# Fitting an antibody Fv to a flavin-adding protein

An aspartate, flanked by a second aspartate and a phenylalanine, marks a site where negative charge sits beside a hydrophobic surface. It belongs to the target, the succinate dehydrogenase flavin-adding protein (antitoxin of CptAB) from a Hyphomicrobiales bacterium.

Target: MIKNLPDTQNRRKRVLWRARHRGMKEMDLMLGRYAEQNLAGMNEAQLTEFETILEVSDALLLDWLTGKSETPDDFQTVMFTQIKSQSFLTSDYKKL

Starting Fv: VH: EVQLLESGGGLVQPGGSLRLSCAASGFTNLRLSMNWVRQAPGKGLEWVSSITGLSDKIYYADSLKGRFTISRDNSKNTLYLQMNSLRAEDTAVYYCARIDLENRLIWGQGTLVTVSS VL: QSVLTQPPSASGTPGQRVTISCTGTSSNNIRGNIVSWYQQLPGTAPKLLIYGDKPADSGVPNRFSGSKSGTSASLAISGLRSEDFADYYCGTRDSSTRAQVFGGGTRLEIK

Computed backbone of the complex, before any changes:
Amino acid sequence: MIKNLPDTQNRRKRVLWRARHRGMKEMDLMLGRYAEQNLAGMNEAQLTEFETILEVSDALLLDWLTGKSETPDDFQTVMFTQIKSQSFLTSDYKKL
Amino acid sequence: EVQLLESGGGLVQPGGSLRLSCAASGFTNLRLSMNWVRQAPGKGLEWVSSITGLSDKIYYADSLKGRFTISRDNSKNTLYLQMNSLRAEDTAVYYCARIDLENRLIWGQGTLVTVSS
Amino acid sequence: QSVLTQPPSASGTPGQRVTISCTGTSSNNIRGNIVSWYQQLPGTAPKLLIYGDKPADSGVPNRFSGSKSGTSASLAISGLRSEDFADYYCGTRDSSTRAQVFGGGTRLEIK
């Protein structure tokens, strides 16, 4: 028998951990900060959308963010645009 | 891992209608684009229609616009193709195909639609 | 509407190398998109074989390879075997219409 915590609370904790622990510094900060700021207010559809974004590899996300490839239609959304606008690291990076 | 199973094909007279279904299973997160692709006997692959995971963008091949309607029900993980005013040239195997995050198409088995008197 | 052009047929003998071309126009933007190759064995659904320059999975023999240059892509098959008899399709996304676009298919015959 598998021990379960409340699904909504456990789901949000897993999503936050995944957003912070990507392995690429830029993605950890961008996705982690977005999650810290927005996760508590997400409804079911928004949580599902964010989980879909978290399944994208860091290499693909970076390619989309830098314009090396086009963002797929599935990710031309308000949520992805908001995540993209948290490019705080890219504005600091631009100083060089 | 992801499986796609089409159904609803069969024999229909010209001018008739059919609704195709594609059941998706074996997935972790399936809010991704789905497609219908058809293949007439002895012919190549022809893209028919696409719908995004949120159903906010829908695309059709120019030659089929107005006769076919794509839709999806994410609560049932099912893709649909409503085909009206069917013609002999619509005779084909109809494949459901899902695009993944790496732009790979995962194909179903296909369902045969035959439009004949 | 976008067009991808493939030779309708290709042939070779066992052990030989063949190349199947896939040529687009500037409007279907092969240059900016990943080109995929699909194998369709007789009587079966298409199956992804190559995406870009990578095999679809570990089950794809390393004798299959893909490459792209300009508005053209190529599938190369070395060490031809009788089980390679199939139709091969290239496919990509048209950047302007967002449609999936396929080549006309190439029937590979093994003599």

Structures and outcomes here are computed, not measured, with each effect read from how predicted interfaces compare. Numbering is sequential along each chain. Binder residues are marked VH or VL, and unmarked residues are the target's.

At the start, that aspartate, Asp74, hydrogen-bonds with VH Ser33 and VH Gly53, while VH Leu32 lies against it and Phe75. Each trial changes the parent, the best design so far.

## Trial 1: VH L101P/VL N28I

VH Leu101 in CDR-H3 rests against Glu55, Val56 and Phe75, while VL Asn28 in CDR-L1 has no lasting contact. The variant scores level with the parent, which stays. The proline keeps Val56 and Phe75 and trades Glu55 for Trp64, suggesting that another compact nonpolar residue can serve here.

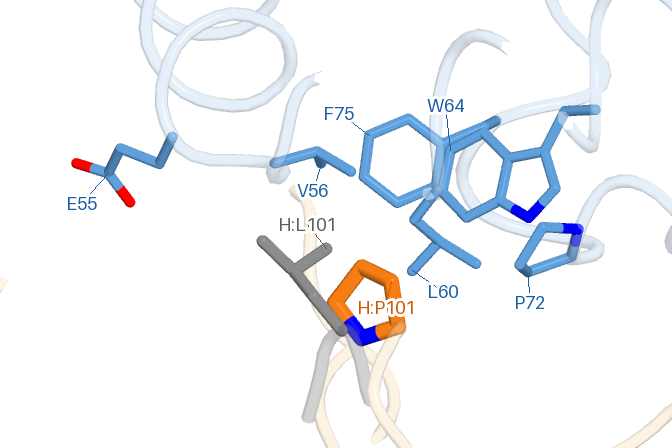
VH L101P near Val56, Trp64 and Phe75, with the old side chain gray, the new one orange and target residues blue. Throughout, dashed lines are the polar contacts of just the one model drawn; the discussion ignores those that don't recur across predictions.

## Trial 2: VH N103Q

VH Asn103 in CDR-H3 makes no consistent contact. The change comes out ahead in the prediction and is kept. Glutamine, one methylene longer, just reaches Pro72. That reach may help, though so light a touch explains little.

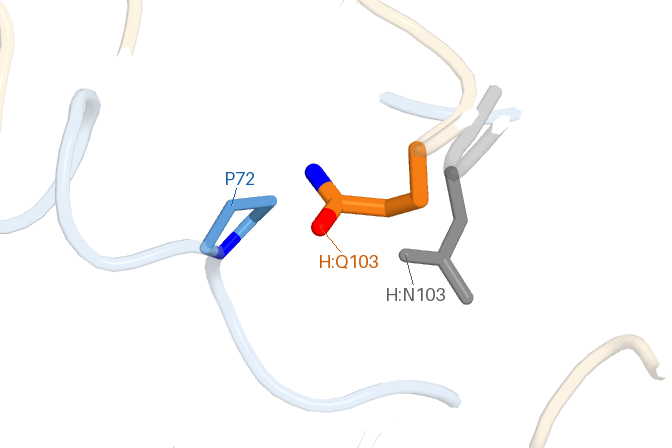
VH N103Q beside the target's Pro72.

## Trial 3: VH L32I/L54F

VH Leu32 in CDR-H1 covers Asp74 and Phe75, and VH Leu54 in CDR-H2 grazes Thr77. The pair scores below the parent and is dropped. No reliable pose emerges, so contacts cannot explain the loss.

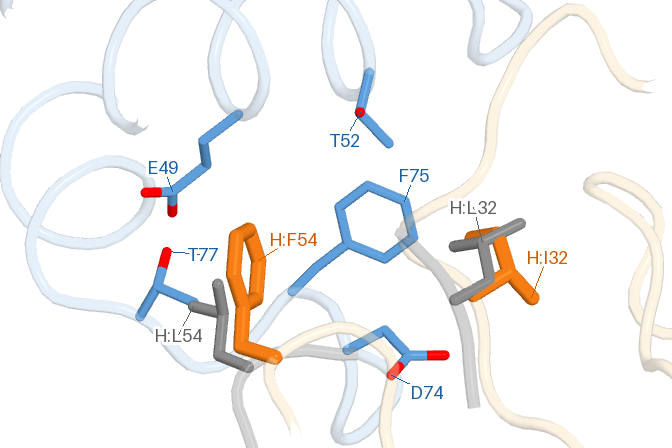
VH L32I/L54F with the target's Asp74, Phe75 and Thr77.

## Trial 4: VH T52H/G53W

In CDR-H2, VH Thr52 leans on Asp73 and the VH Gly53 backbone bonds to Asp74. This variant falls behind in the prediction. Histidine still meets Asp73, while tryptophan lies against Glu49 and Asp74 and bonds to the latter's backbone. VH Lys57 stops packing against Asp73, perhaps because the added bulk disturbs the loop.

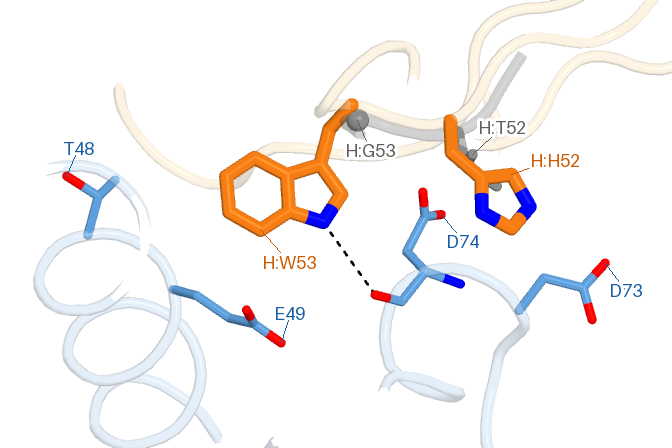
VH T52H/G53W with the target's Glu49, Asp73 and Asp74.

## Trial 5: VH L32Y/S33A

VH Leu32 touches Asp74 and Phe75, and VH Ser33 bonds to Asp74 through backbone and hydroxyl. The result scores far below the parent, with no dependable pose. Losing the hydroxyl or adding a bulky ring could each be responsible.

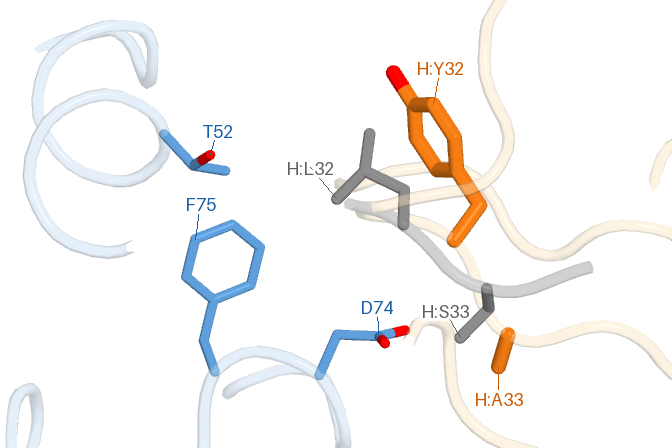
VH L32Y/S33A near the target's Asp74 and Phe75.

## Trial 6: VH L30I

VH Leu30 in CDR-H1 has no stable partner on the target. The prediction shows essentially no difference, and the parent stays. Isoleucine finds no partner either, which probably explains the tie.

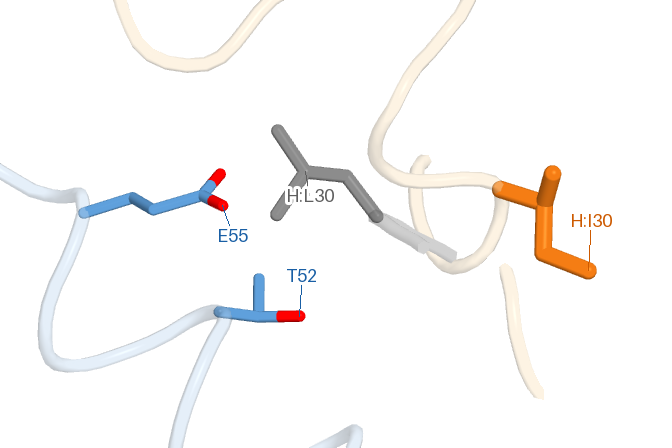
VH L30I with the target's Thr52 and Glu55.

## Trial 7: VH L32I/L101M

Both leucines touch Phe75, with VH Leu32 also meeting Asp74 and VH Leu101 meeting Glu55 and Val56. The variant scores below the parent. Isoleucine loses Asp74, and methionine lies against Glu55 and the target's Thr52, leaving Val56 and Phe75. Poorer coverage of this hydrophobic patch is a plausible cause.

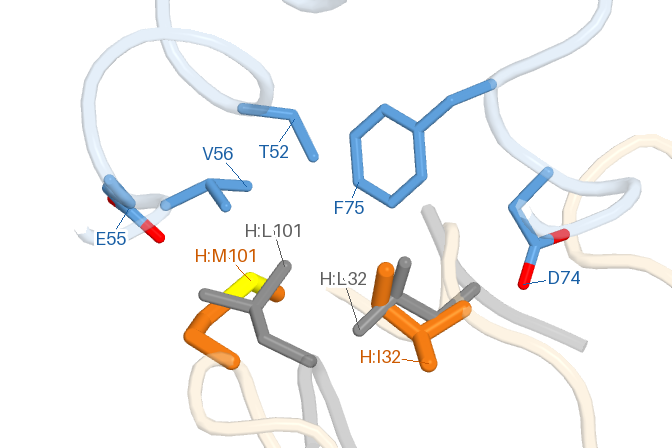
VH L32I/L101M with the target's Thr52, Glu55, Val56, Asp74 and Phe75.

## Trial 8: VH S33Y

VH Ser33 holds Asp74 by backbone and side chain. Tyrosine comes out behind in the prediction. The backbone bond survives but the side-chain bond goes, and a new bond from VL Ser95 to Glu70 does not compensate. Tyrosine's hydroxyl probably sits too far out to stand in for serine's.

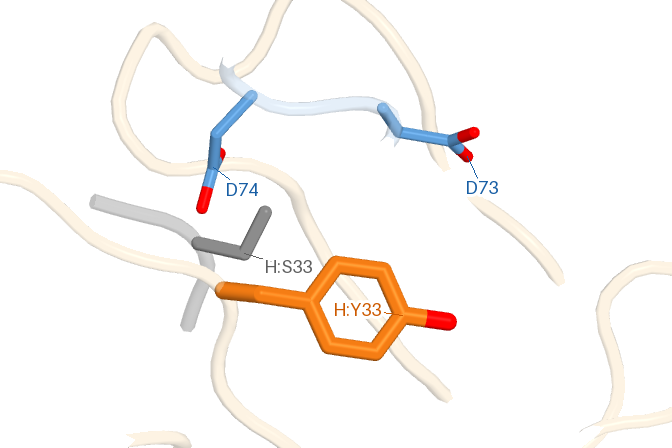
VH S33Y beside the target's Asp73 and Asp74.

## Trial 9: VH S33H/L54T

VH Ser33 bonds to Asp74, and VH Leu54 brushes Thr77. Together the changes score below the parent. The pose is uncertain, so blaming the lost serine is only an inference from trial 8.

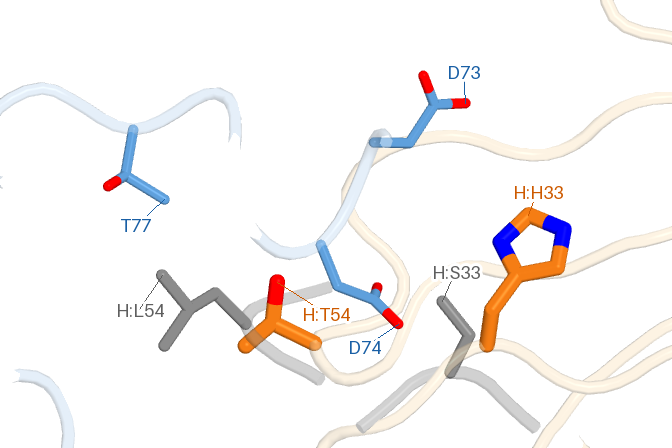
VH S33H/L54T with the target's Asp73, Asp74 and Thr77.

## Trial 10: VH L101V/E102D

In CDR-H3, VH Leu101 covers Glu55, Val56 and Phe75, while VH Glu102 skims Leu60. The pair scores above the parent and replaces it. Valine keeps the leucine's partners, and aspartate settles against Leu60 and bonds to the Ser57 backbone. Elsewhere, VH Gln103 meets Trp64, and VH Lys57 gains a salt bridge to Asp73 and a hydrogen bond to Gln76. Shorter side chains may let the loop sit closer, though neither change is tested alone.

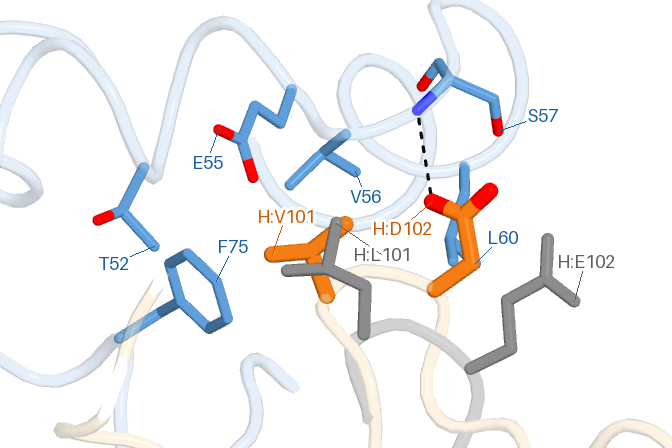
VH L101V/E102D with the target's Val56, Ser57, Leu60 and Phe75.

## Trial 11: VH L30I/R31N

In CDR-H1, VH Leu30 still lacks a partner, and VH Arg31 now rests on Glu49. The prediction puts this variant ahead, and both changes carry forward. Isoleucine lies along the target's helical Thr48, Glu49 and Thr52, bonding to the last through its backbone. Asparagine only grazes Asp74. VH Asn29 loses its bond to the target's Thr52, while VH Asp102 gains one to Ser57. Since VH L30I alone made no difference earlier, its new fit may depend on the neighboring change or the newer parent.

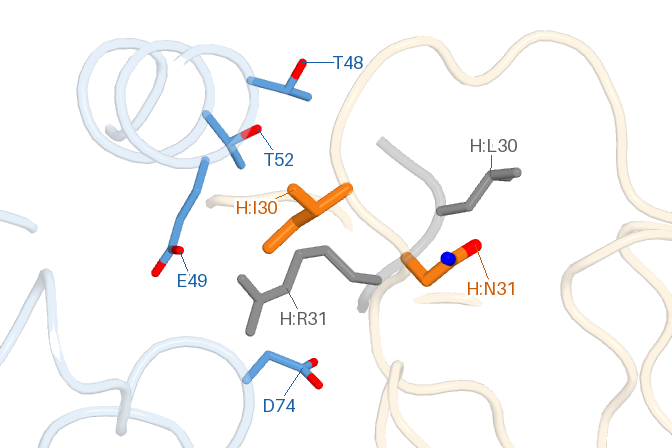
VH L30I/R31N, the old binder overlaid on the new pose, with the target's Thr48, Glu49, Thr52 and Asp74.

## Trial 12: VH I99L/VL Y51K

VH Ile99 in CDR-H3 lightly touches Asp74, as the framework residue VL Tyr51 does Leu60. This combination scores above the parent and is kept. Neither new residue holds a lasting contact, so the interface offers no clear explanation.

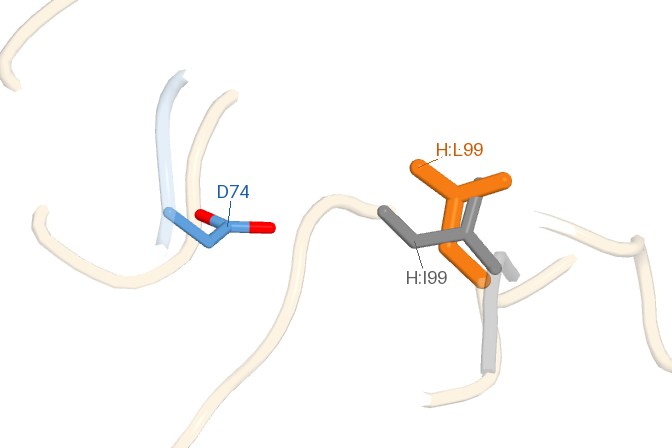
VH I99L near the target's Asp74.

## Trial 13: VH L32V/Y59H

VH Leu32 sits on Asp74 and Phe75, and VH Tyr59 in CDR-H2 bonds to Asp73. The variant comes out far behind in the prediction. Histidine preserves that bond, but valine loses Phe75 and scarcely reaches Asp74. The VH Ile30 backbone bond and the VH Lys57 salt bridge also disappear. Valine may be too short, although histidine could share the blame.

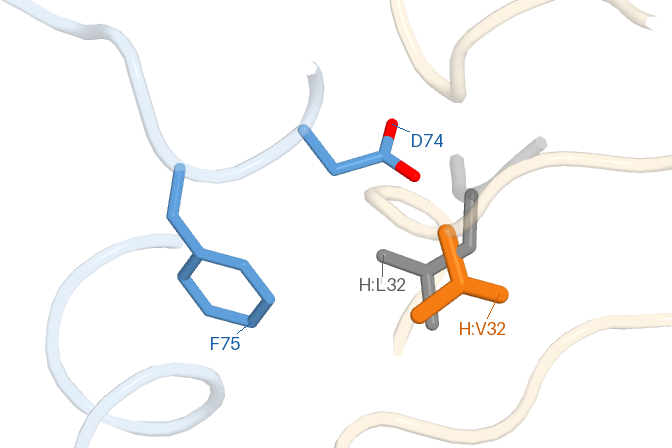
VH L32V beside the target's Asp74 and Phe75.

## Trial 14: VH S33H/Q103M

VH Ser33 bonds to Asp74, while VH Gln103 lies against Trp64 and Pro72. The design scores below the parent. Methionine adds Phe75 to the glutamine's partners, but histidine keeps only the backbone bond to Asp74. As in trial 8, the missing serine hydroxyl is the likely cost.

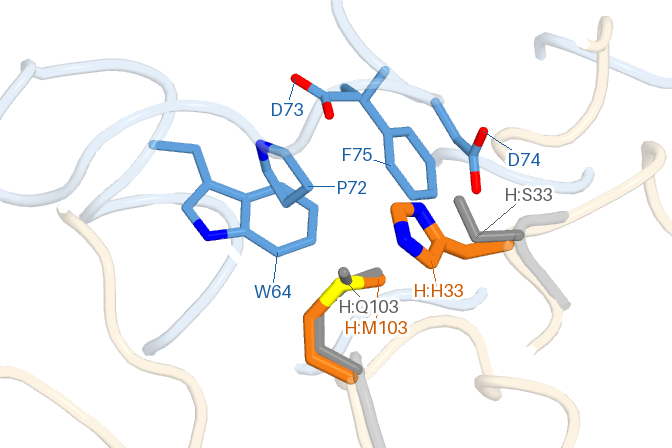
VH S33H/Q103M with the target's Trp64, Pro72, Asp74 and Phe75.

## Trial 15: VH V101K/Q103L

VH Val101 contacts Glu55, Val56 and Phe75, and VH Gln103 contacts Trp64 and Pro72. In the prediction, the pair lands far behind. Leucine retains the glutamine's partners, but lysine keeps only Glu55, and the pose shifts, rearranging CDR-H1 contacts. A long, charged side chain probably suits the hydrophobic patch poorly, even with a glutamate nearby.

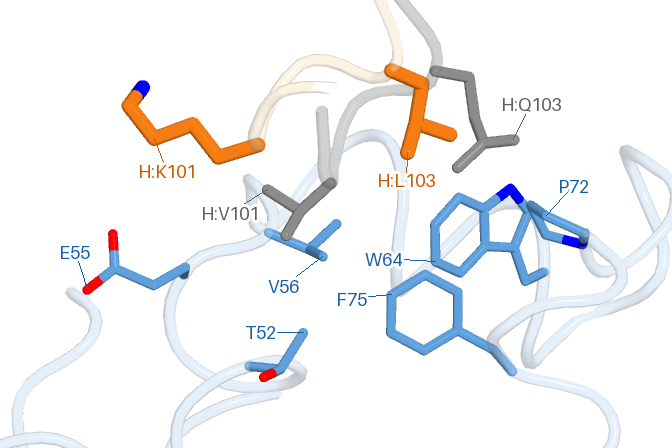
VH V101K/Q103L with the target's Glu55, Val56, Trp64, Pro72 and Phe75.

## Trial 16: VH L32F/G53S

VH Leu32 spans Asp74 and Phe75, and the VH Gly53 backbone bonds to Asp74. These changes score far below the parent. Phenylalanine exchanges Phe75 for the target's Thr52, serine loses the backbone bond, and VH Asn29 and VH Ile30 shed contacts. The space around Asp74 seems too tight for this larger pair.

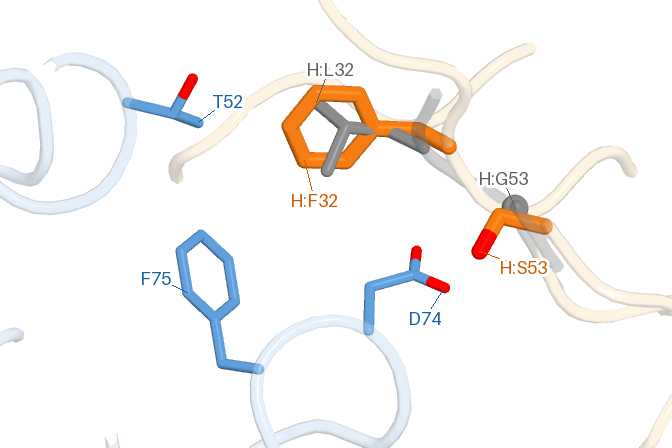
VH L32F/G53S with the target's Thr52, Asp74 and Phe75.

## Trial 17: VH N29T/VL R98S

VH Asn29 in CDR-H1 touches the target's Thr52 and bonds to Glu55, while VL Arg98 in CDR-L3 forms a salt bridge with Glu70. The variant scores about even with the parent, which stays. Threonine keeps the packing, but both polar links vanish. They may contribute little, as is common where water competes for charged groups.

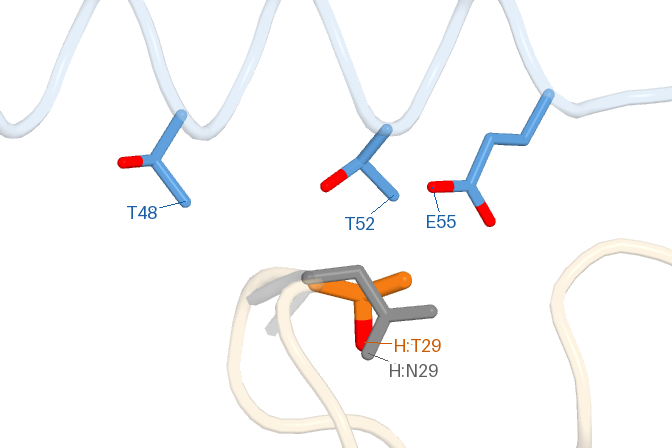
VH N29T with the target's Thr48, Thr52 and Glu55.

## VH L30I/R31N/I99L/L101V/E102D/N103Q with VL Y51K

The best design comes from trial 12 and also carries the changes of trials 2, 10 and 11. It scores far above the start, with a confidently predicted interface.

Final Fv: VH: EVQLLESGGGLVQPGGSLRLSCAASGFTNINLSMNWVRQAPGKGLEWVSSITGLSDKIYYADSLKGRFTISRDNSKNTLYLQMNSLRAEDTAVYYCARLDVDQRLIWGQGTLVTVSS VL: QSVLTQPPSASGTPGQRVTISCTGTSSNNIRGNIVSWYQQLPGTAPKLLIKGDKPADSGVPNRFSGSKSGTSASLAISGLRSEDFADYYCGTRDSSTRAQVFGGGTRLEIK

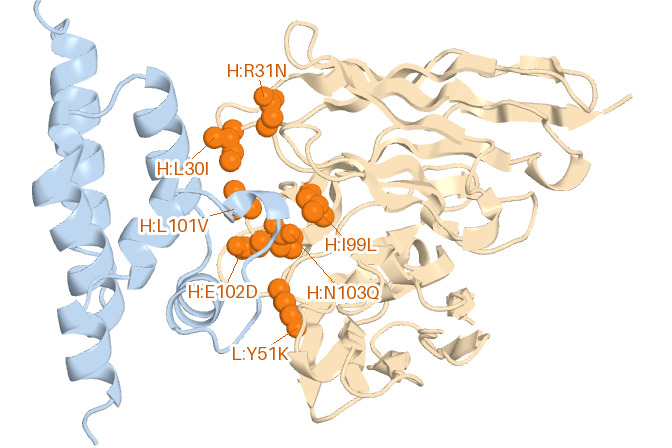
The final complex, with the target pale blue, the binder pale orange and side chains that differ from the start as orange spheres.

The predictions favor a close fit around Asp74: leucine at VH 32 to reach Phe75, serine at VH 33 for its short hydroxyl, and glycine at VH 53 for its backbone bond. Every variant that alters these positions scores below its parent, though only the serine is changed alone. Next door, VH Thr52, VH Lys57 and VH Tyr59 offer Asp73 packing, positive charge and a hydrogen bond.

In CDR-H3, they favor a compact nonpolar residue at VH 101 against Val56 and Phe75, aspartate at VH 102 by Ser57 and Leu60, and glutamine at VH 103 reaching Trp64 and Pro72. Isoleucine at VH 30, paired with asparagine at VH 31, covers the helix around the target's Thr52. For predicted binding, the things to avoid are added bulk around Asp74, loss of the VH Ser33 hydroxyl, and long or charged side chains at VH 101.